# Shaping a nanobody against the mannose-specific PTS EIIAB component

A phenylalanine sits on a helix of the target, the PTS system mannose-specific EIIAB component from Bacillota. With neighbouring methionine, threonine and leucine side chains, it forms a largely hydrophobic patch bordered by loops. All structures and binding effects described here came from computational prediction, not from experiments.

Target sequence: MIKLLRVDDRLLHGQVAFAWTKNLKINLIVVANDTIAHDEFTKMTLGLAKPQGVNLTIVEVKKATEILNTEKVKKYSTLIIVNNLVDAQRIAESVEEIKSINIGGIKEREGSKRYTNAVTLTDDDIRICRELIEKNIEVEARQMPVDKKQLIKDLIK

Starting nanobody: DVQLVESGGGLVQAGGSLRLSCAASGFTFGYDVMYWGRQAPGKGREWVSGINWSGGRTAYASSVKGRFTISRDNAKNTLYLQMNNLKPEDTALYYCAKPGDDSPRVKYWGQGTQVTVSS

Modelled complex:
């Protein structure tokens, strides 16, 4: 069962990883990234940030969608993490079960504007969010499980 | 500014031991994952060991597992690498490293400390 699809530009880090895995009772984390899947140094970093008792799989985005649609993986309590909205859209469009996307953190980049303390969005990010919302997929901002959900549709109007 | 300063390298005979230190400043040391990497002459950088912020989780490259021990002292902002049963193939420039705030990829490296293992 997919519990959360999260966008976090740091992917899996510190107390954020622990809080979400505890709150949602996660036993599988899928990190989807086409570059990081082949970066042994960065994969070790993510492994070190992994909460105890949680399985971690780091794969390319297409492979993640294949895995997430298997009957075997559907039996896990799964957290999916990507570091950008393009990859979040790729997964959400290929995994029908996904009806909500959490934006945990996206730092400033060229052309971005701040919408919350943790979330900046470019024009392309906003386009992606509008496309997802039009398909009845919730897009919301929260850093931590206890934070109040802020709907992106209300922030980008 | 992030600064990572390694020390404790030197010349040692095969089978010997060294303890490396990395003094860290310019960031909150106790919140970060830390690494040791190395680079032998004419080769690329190789990941050696990593440790999470509390020290409760460690990882090692297969080539050093069982011989090297990573540790940290968050009160002293210091990272350590205990290297035992050293081999000539361990000869390299050893450096500590950390990821940036915006990516899990390594962003900051120290200048390194040379370890030379004679046969």
């Amino acid at each position: 069962m997919i519990k959360l699809l999260r966008v976090d530009d740091r992917l899996l880090h510190g107390q954020v990883a622990f809080a979400w895995t505890k709150n949602l009772k996660i036993n599988l984390i899928v990190v989807a990234n086409d570059t990081i899947a082949h970066d042994e140094f960065t994969k070790m970093t993510l492994g070190l940030a992994k909460p105890q008792g949680v399985n971690l799989t780091i794969v390319e985005v297409k492979k993640a969608t294949e895995i997430l649609n298997t009957e075997k993986v559907k039996k896990y309590s799964t957290l999916i993490i990507v570091n950008n909205l393009v990859d979040a859209q790729r997964i959400a469009e290929s995994v029908e079960e996904i009806k909500s996307i959490n934006i945990g953190g996206i730092k400033e980049r060229e052309g971005s504007k701040r919408y919350t303390n943790a979330v900046t969005l470019t024009d392309d990010d906003i386009r992606i969010c509008r496309e997802l919302i039009e398909k009845n997929i919730e897009v919301e901002a929260r850093q931590m499980p206890v934070d109040k959900k802020q709907l992106i549709k209300d922030l980008i109007k | 500014d992030v600064q990572l300063v390694e020390s404790g390298g030197g010349l040692v005979q095969a089978g010997g031991s060294l303890r490396l230190s990395c003094a860290a400043s310019g960031f909150t040391f106790g919140y970060d994952v830390m690494y040791w990497g190395r680079q032998a002459p004419g080769k690329g950088r190789e990941w050696v060991s990593g440790i999470n912020w509390s020290g409760g989780r460690t990882a090692y490259a297969s080539s050093v597992k069982g011989r090297f021990t990573i540790s940290r002292d968050n009160a002293k902002n210091t990272l350590y690498l205990q290297m035992n049963n050293l081999k000539p193939e361990d000869t390299a420039l050893y450096y500590c490293a950390k990821p940036g705030d915006d990516s899990p990829r390594v962003k900051y490296w120290g200048q390194g400390t040379q370890v030379t293992v004679s046969s």

Numbering is sequential along each chain and follows no antibody scheme. At the start, binder Trp47, Val106 and Trp109 gathered around target Phe41, binder Tyr35 and Pro104 engaged target Thr45, and binder Val33 and Arg57 leaned on target Leu48.

## Trp53 to Ser

Binder Trp53, in CDR2, rested against target Gly14. Replacing it with serine neither helped nor hurt predicted binding. Serine made no lasting contact, suggesting the ring was dispensable. The change was not kept.

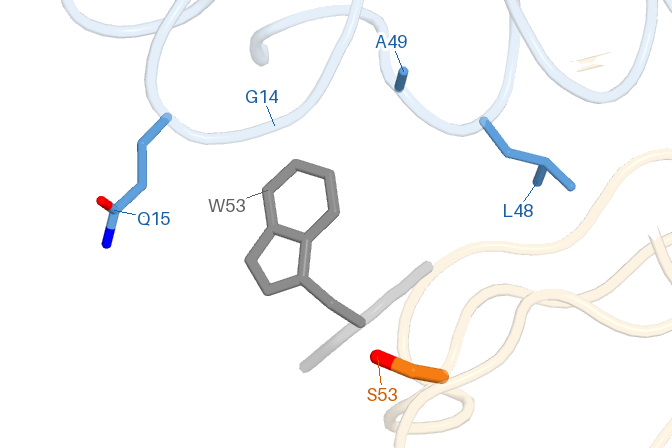
Trp53 to Ser, with the old side chain gray, the new one orange, and target Gly14, Gln15, Leu48 and Ala49 blue. In every panel, a dashed line is a polar contact in that particular model; the discussion ignores those that don't recur across predictions.

## Val33 to Lys and Pro104 to Gln

Val33 in CDR1 touched target Leu48. Pro104 in CDR3 nestled among target Arg10, Leu11, Thr42 and Leu46, its backbone hydrogen-bonding to Thr45. Relative to the start, the pair was likely detrimental to binding and was dropped. No reliable pose emerged; perhaps the longer polar side chains fitted poorly against the leucines.

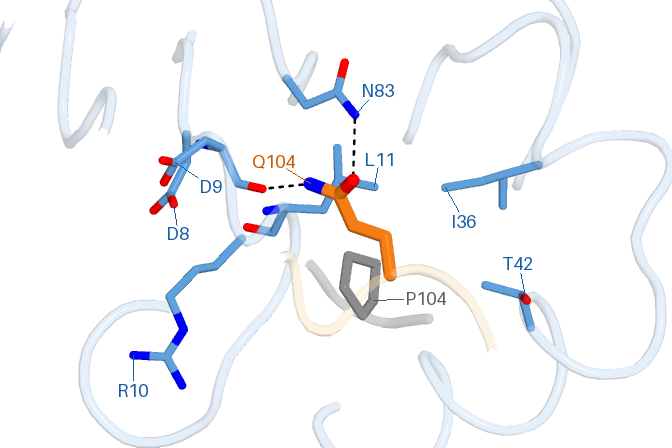
Pro104 to Gln, near target Arg10, Leu11 and Thr42.

## Asn52 to Phe and Arg57 to Ile

Consider CDR2, where Asn52 grazed target Leu48 and Arg57 lay against it, near the like-charged target Lys50. These changes hurt predicted binding and were discarded. The variant could not be placed with confidence, leaving the cause unclear.

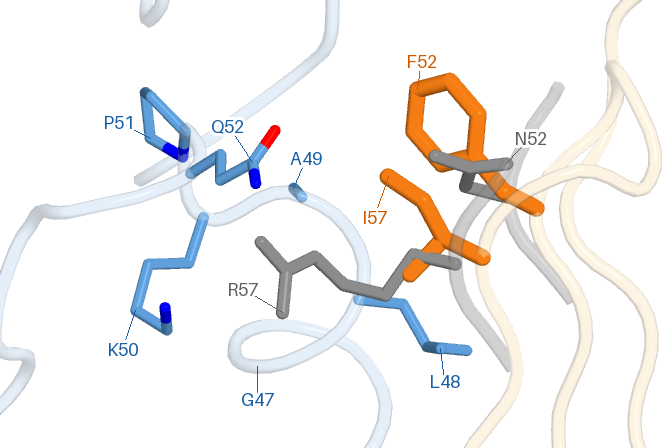
Asn52 to Phe and Arg57 to Ile, beside target Gly47 through Gln52.

## Trp53 to Gln and Pro104 to Thr

Trp53 met target Gly14, while Pro104 bridged the target's Arg10 loop and helix. The takeaway was that predicted binding held steady, so the starting design stayed.

Gln53 brushed target Leu48, and Thr104 retained target Thr42 and Leu46. Binder Tyr35 lost its hydrogen bond to target Thr45, but binder Ser103 gained one to the target's Leu12 backbone, possibly compensating.

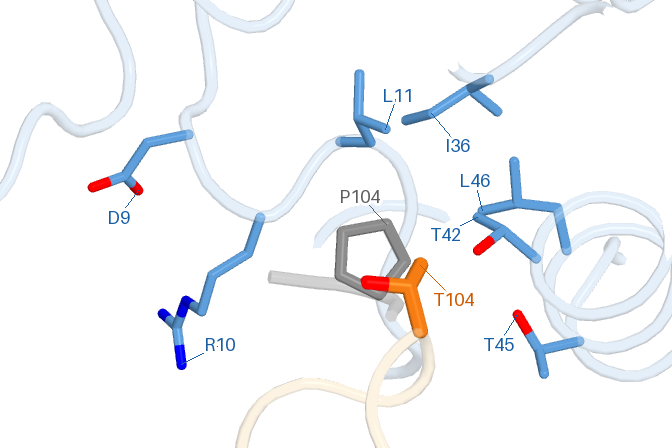
Pro104 to Thr, near target Thr42, Thr45 and Leu46.

## Asp101 to Gly and Val106 to Ile

In CDR3, the Asp101 backbone hydrogen-bonded to target Arg10, and Val106 touched target Phe41. The changes left computed binding about the same and were not adopted. Gly101 only skimmed Arg10, while Ile106 still covered Phe41, suggesting either branched hydrophobe suited that ring.

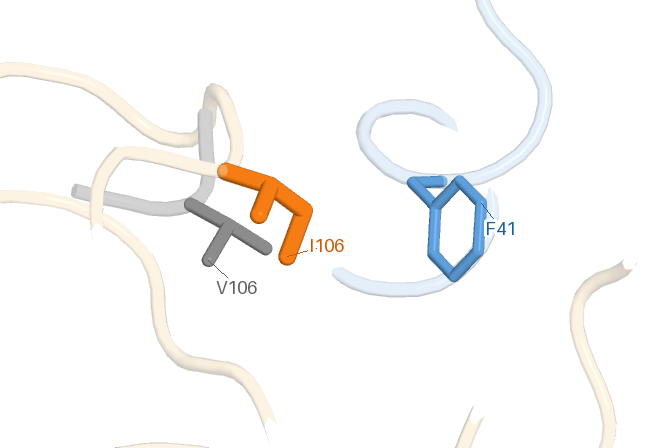
Val106 to Ile, beside target Phe41.

## Gly55 to Asp

Gly55 in CDR2 had no stable target contact. Aspartate there was predicted to benefit binding, and this variant became the best design so far.

Asp55 just reached target Gln52. Binder Asn52 and Arg57 gained hydrogen bonds to the target's Leu48 backbone, while Trp53 left target Gly14. The benefit may therefore have been indirect, through a better seated CDR2.

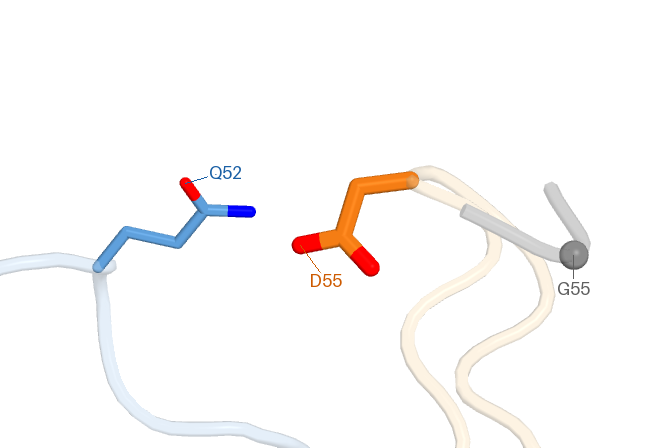
Gly55 to Asp near target Gln52, with the old binder superimposed on the new pose.

## Ala59 to Trp and Pro104 to Asn

Take Ala59 in CDR2, which touched target Leu48, and Pro104, which sat against target Leu11 and the helix. Changing both badly hurt predicted binding, and neither change was kept. There was no dependable pose, though crowding by tryptophan is one plausible cause.

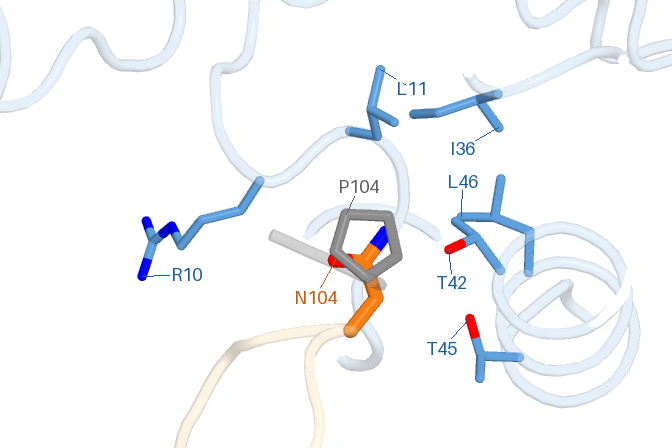
Pro104 to Asn, near target Leu11, Thr42, Thr45 and Leu46.

## Gly50 to Asn and Arg105 to Tyr

Gly50 in CDR2 grazed target Leu48, and Arg105 in CDR3 rested on target Thr42. Here modelled binding deteriorated sharply, and the pair was dropped. The binder's placement was too uncertain to explain why.

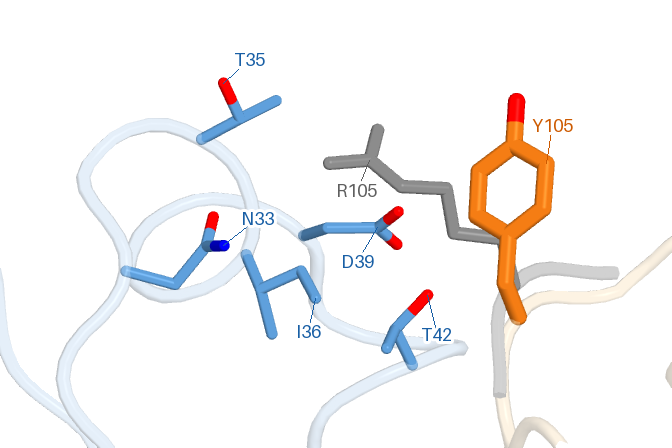
Arg105 to Tyr near target Ile36, Asp39 and Thr42, with the variant superimposed on the earlier pose.

## Tyr31 to Val and Asp55 to Glu

Tyr31 in CDR1 lay against target Gly14, and Asp55 brushed target Gln52. On evaluation, shrinking one and lengthening the other greatly hurt predicted binding, so both changes were discarded. No trustworthy pose showed which mattered.

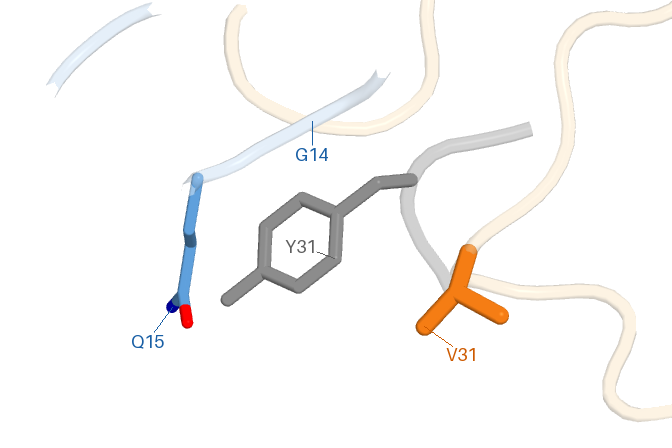
Tyr31 to Val near target Gly14 and Gln15, with the variant superimposed on the earlier pose.

## Tyr35 to Phe and Arg105 to Val

Tyr35 in CDR1 touched and hydrogen-bonded to target Thr45, while Arg105 contacted target Thr42. The pair was predicted to be beneficial and joined Asp55 in the best design so far.

Phe35 lay against target Phe41, Met44 and Thr45, whereas Val105 only skimmed target Asp39 and Thr42. A ring without a hydroxyl may suit this greasy surface better, but neither change was tested alone.

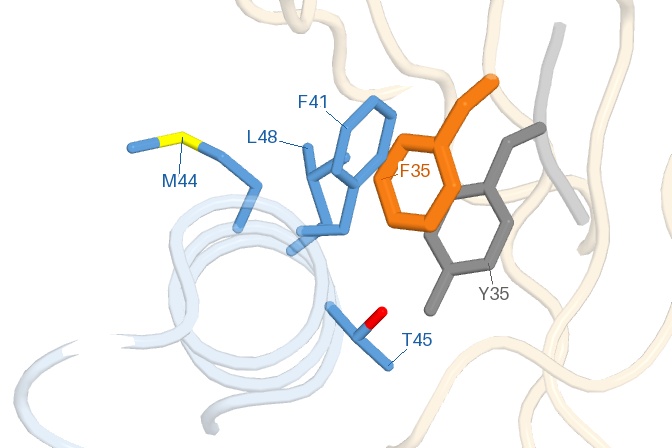
Tyr35 to Phe, beside target Phe41, Met44, Thr45 and Leu48.

## Tyr31 to Glu and Val105 to Pro

Look again at Tyr31, which now hydrogen-bonded to the target's Arg10 and Leu12 backbone and touched Leu12, Thr45 and Ala49. Val105 lightly met target Asp39 and Thr42. Replacing both hurt predicted binding, and the variant was set aside.

Glu31 merely grazed target Gly14 and Gln15, and Pro105 target Thr42. Binder Phe35 also lost target Met44 and Thr45. Losing these aromatic contacts probably outweighed new packing by binder Val33 and Trp47.

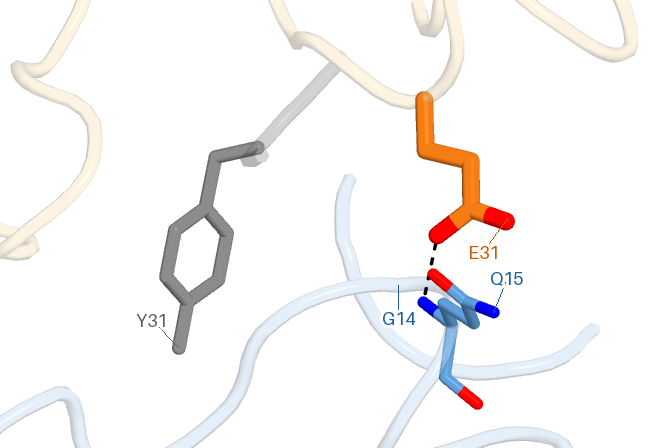
Tyr31 to Glu near target Gly14 and Gln15, with the old binder superimposed on the new pose.

## Asp55 to Tyr and Pro99 to Glu

Asp55 by now hydrogen-bonded to target Gln52, and Pro99 in CDR3 rested on target Thr45. The upshot was a steep fall in predicted binding, so neither change was retained. No reliable pose remained; losing the hydrogen bond or proline's rigidity could have contributed.

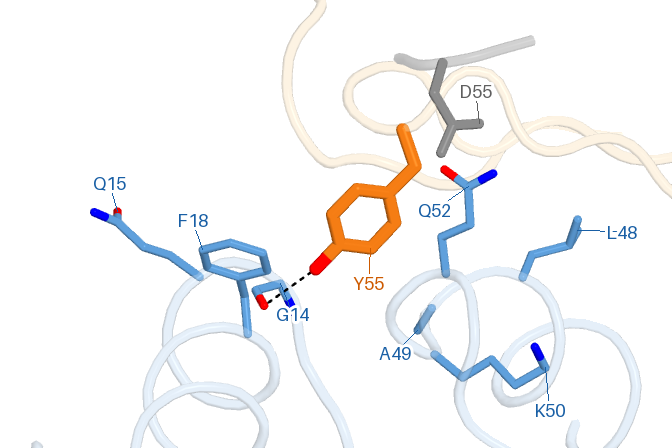
Asp55 to Tyr, near target Leu48, Lys50 and Gln52.

## Gly30 to Ala and Tyr31 to Asn

Gly30 in CDR1 had no lasting contact, while Tyr31 linked the target's loop and helix. Changing them severely hurt computed binding, and the variant was dropped. Neither new residue held a target contact, suggesting asparagine could not match tyrosine's reach.

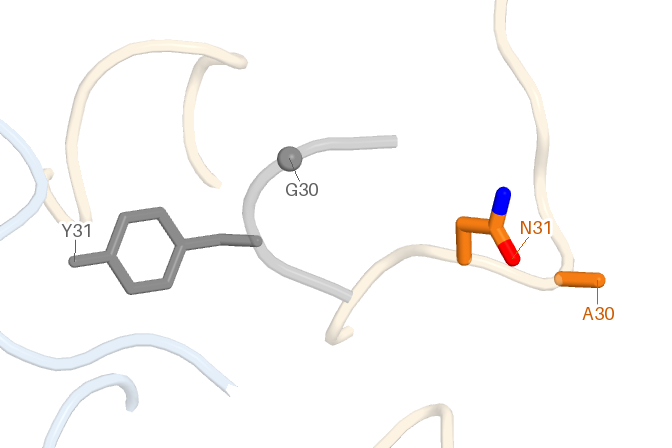
Gly30 to Ala and Tyr31 to Asn, with the old binder superimposed on the new pose and no target residue close enough to draw.

## Arg57 to His and Val105 to His

Arg57 hydrogen-bonded to the target's Leu48 and Lys50 backbone and lay along Leu48 and Gln52. Val105 grazed target Asp39 and Thr42. Against the best design so far, the histidines were expected to weaken binding and were not kept.

His105 gained packing with target Ile36 and Thr42, but His57 scarcely reached Leu48. Arginine's hydrogen bonds seemed worth its closeness to the positive Lys50.

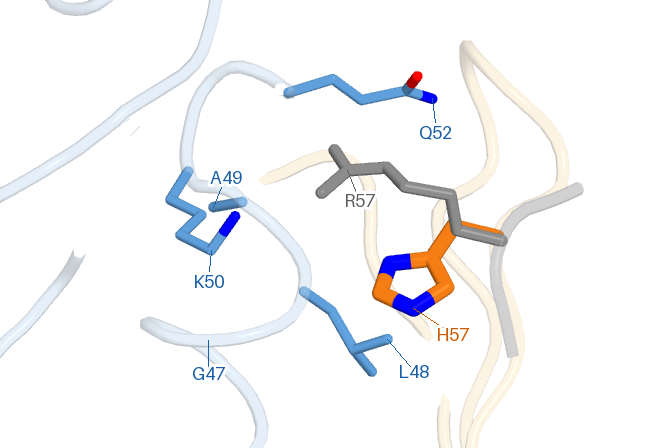
Arg57 to His, near target Leu48, Lys50 and Gln52.

## Phe29 to Ser and Asp102 to Gly

Turn to Phe29 in CDR1, which had no stable target contact, and Asp102 in CDR3, which skimmed target Asp9, Arg10 and Lys107. These changes helped predicted binding and were both carried forward.

Ser29 still made no lasting contact, and Gly102 brushed target Arg10 and His13. Binder Tyr31, however, added a hydrogen bond to the target's His13 backbone and contact with Leu46. The smaller residues may have let it settle deeper.

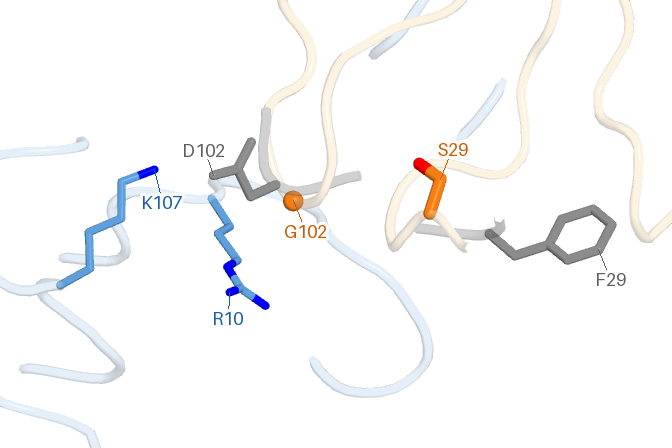
Phe29 to Ser and Asp102 to Gly, with target Arg10 and Lys107.

## Tyr31 to Phe and Phe35 to Tyr

Tyr31 hydrogen-bonded to the target backbone at Arg10, Leu12 and His13, while Phe35 touched target Met44 and Thr45. The takeaway from this swap was that predicted binding deteriorated greatly, and it was rejected.

Tyr35 formed hydrogen bonds to target Thr45 and the Phe41 backbone, yet Phe31 had no stable contact. That suggests the hydroxyl anchored Tyr31, although restoring Tyr35 may also have cost something.

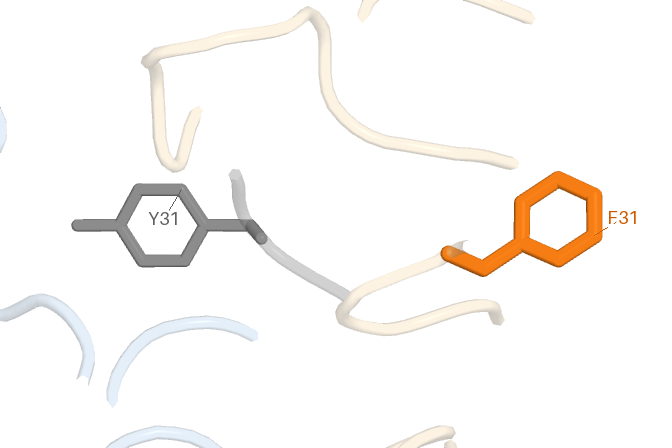
Tyr31 to Phe, with the old binder superimposed on the new pose and no target residue near enough to show.

## What this target wants

The best design overall carried Phe29 to Ser, Tyr35 to Phe, Gly55 to Asp, Asp102 to Gly and Arg105 to Val. Its predicted binding was far better than the start's, with moderate confidence in the modelled interface.

Final nanobody: DVQLVESGGGLVQAGGSLRLSCAASGFTSGYDVMFWGRQAPGKGREWVSGINWSDGRTAYASSVKGRFTISRDNAKNTLYLQMNNLKPEDTALYYCAKPGDGSPVVKYWGQGTQVTVSS

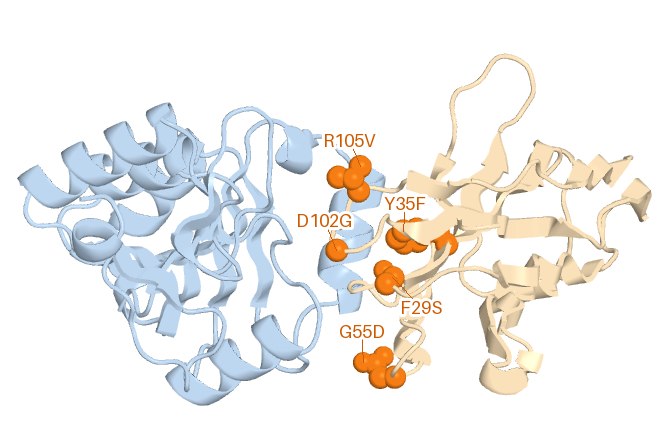
The whole final complex, with the target pale blue, the binder pale orange and side chains that differ from the start as orange spheres.

The predictions favor hydrophobic cover for the target helix. Binder Trp47, Trp109 and Val106 (or isoleucine) covered target Phe41, binder Phe35 met target Met44, and binder Val33, Pro99 and Pro104 surrounded target Thr45.

At the edges, they favor side chains that hydrogen-bond to target backbone: binder Tyr31 for the target's Arg10 to His13 loop, and binder Asn52 and Arg57 around target Leu48, apparently supported by Asp55. Smaller residues at binder positions 29, 102 and 105 accompanied gains despite making little or no contact.

Above all, the predictions argue against replacing Tyr31, even with phenylalanine. They also discourage replacing Arg57, enlarging Gly50 or Ala59, adding charge at 33 or 99, and putting an amide at 104, where threonine was tolerated. Each warning rests on paired changes, so the blame on any single residue remains an inference.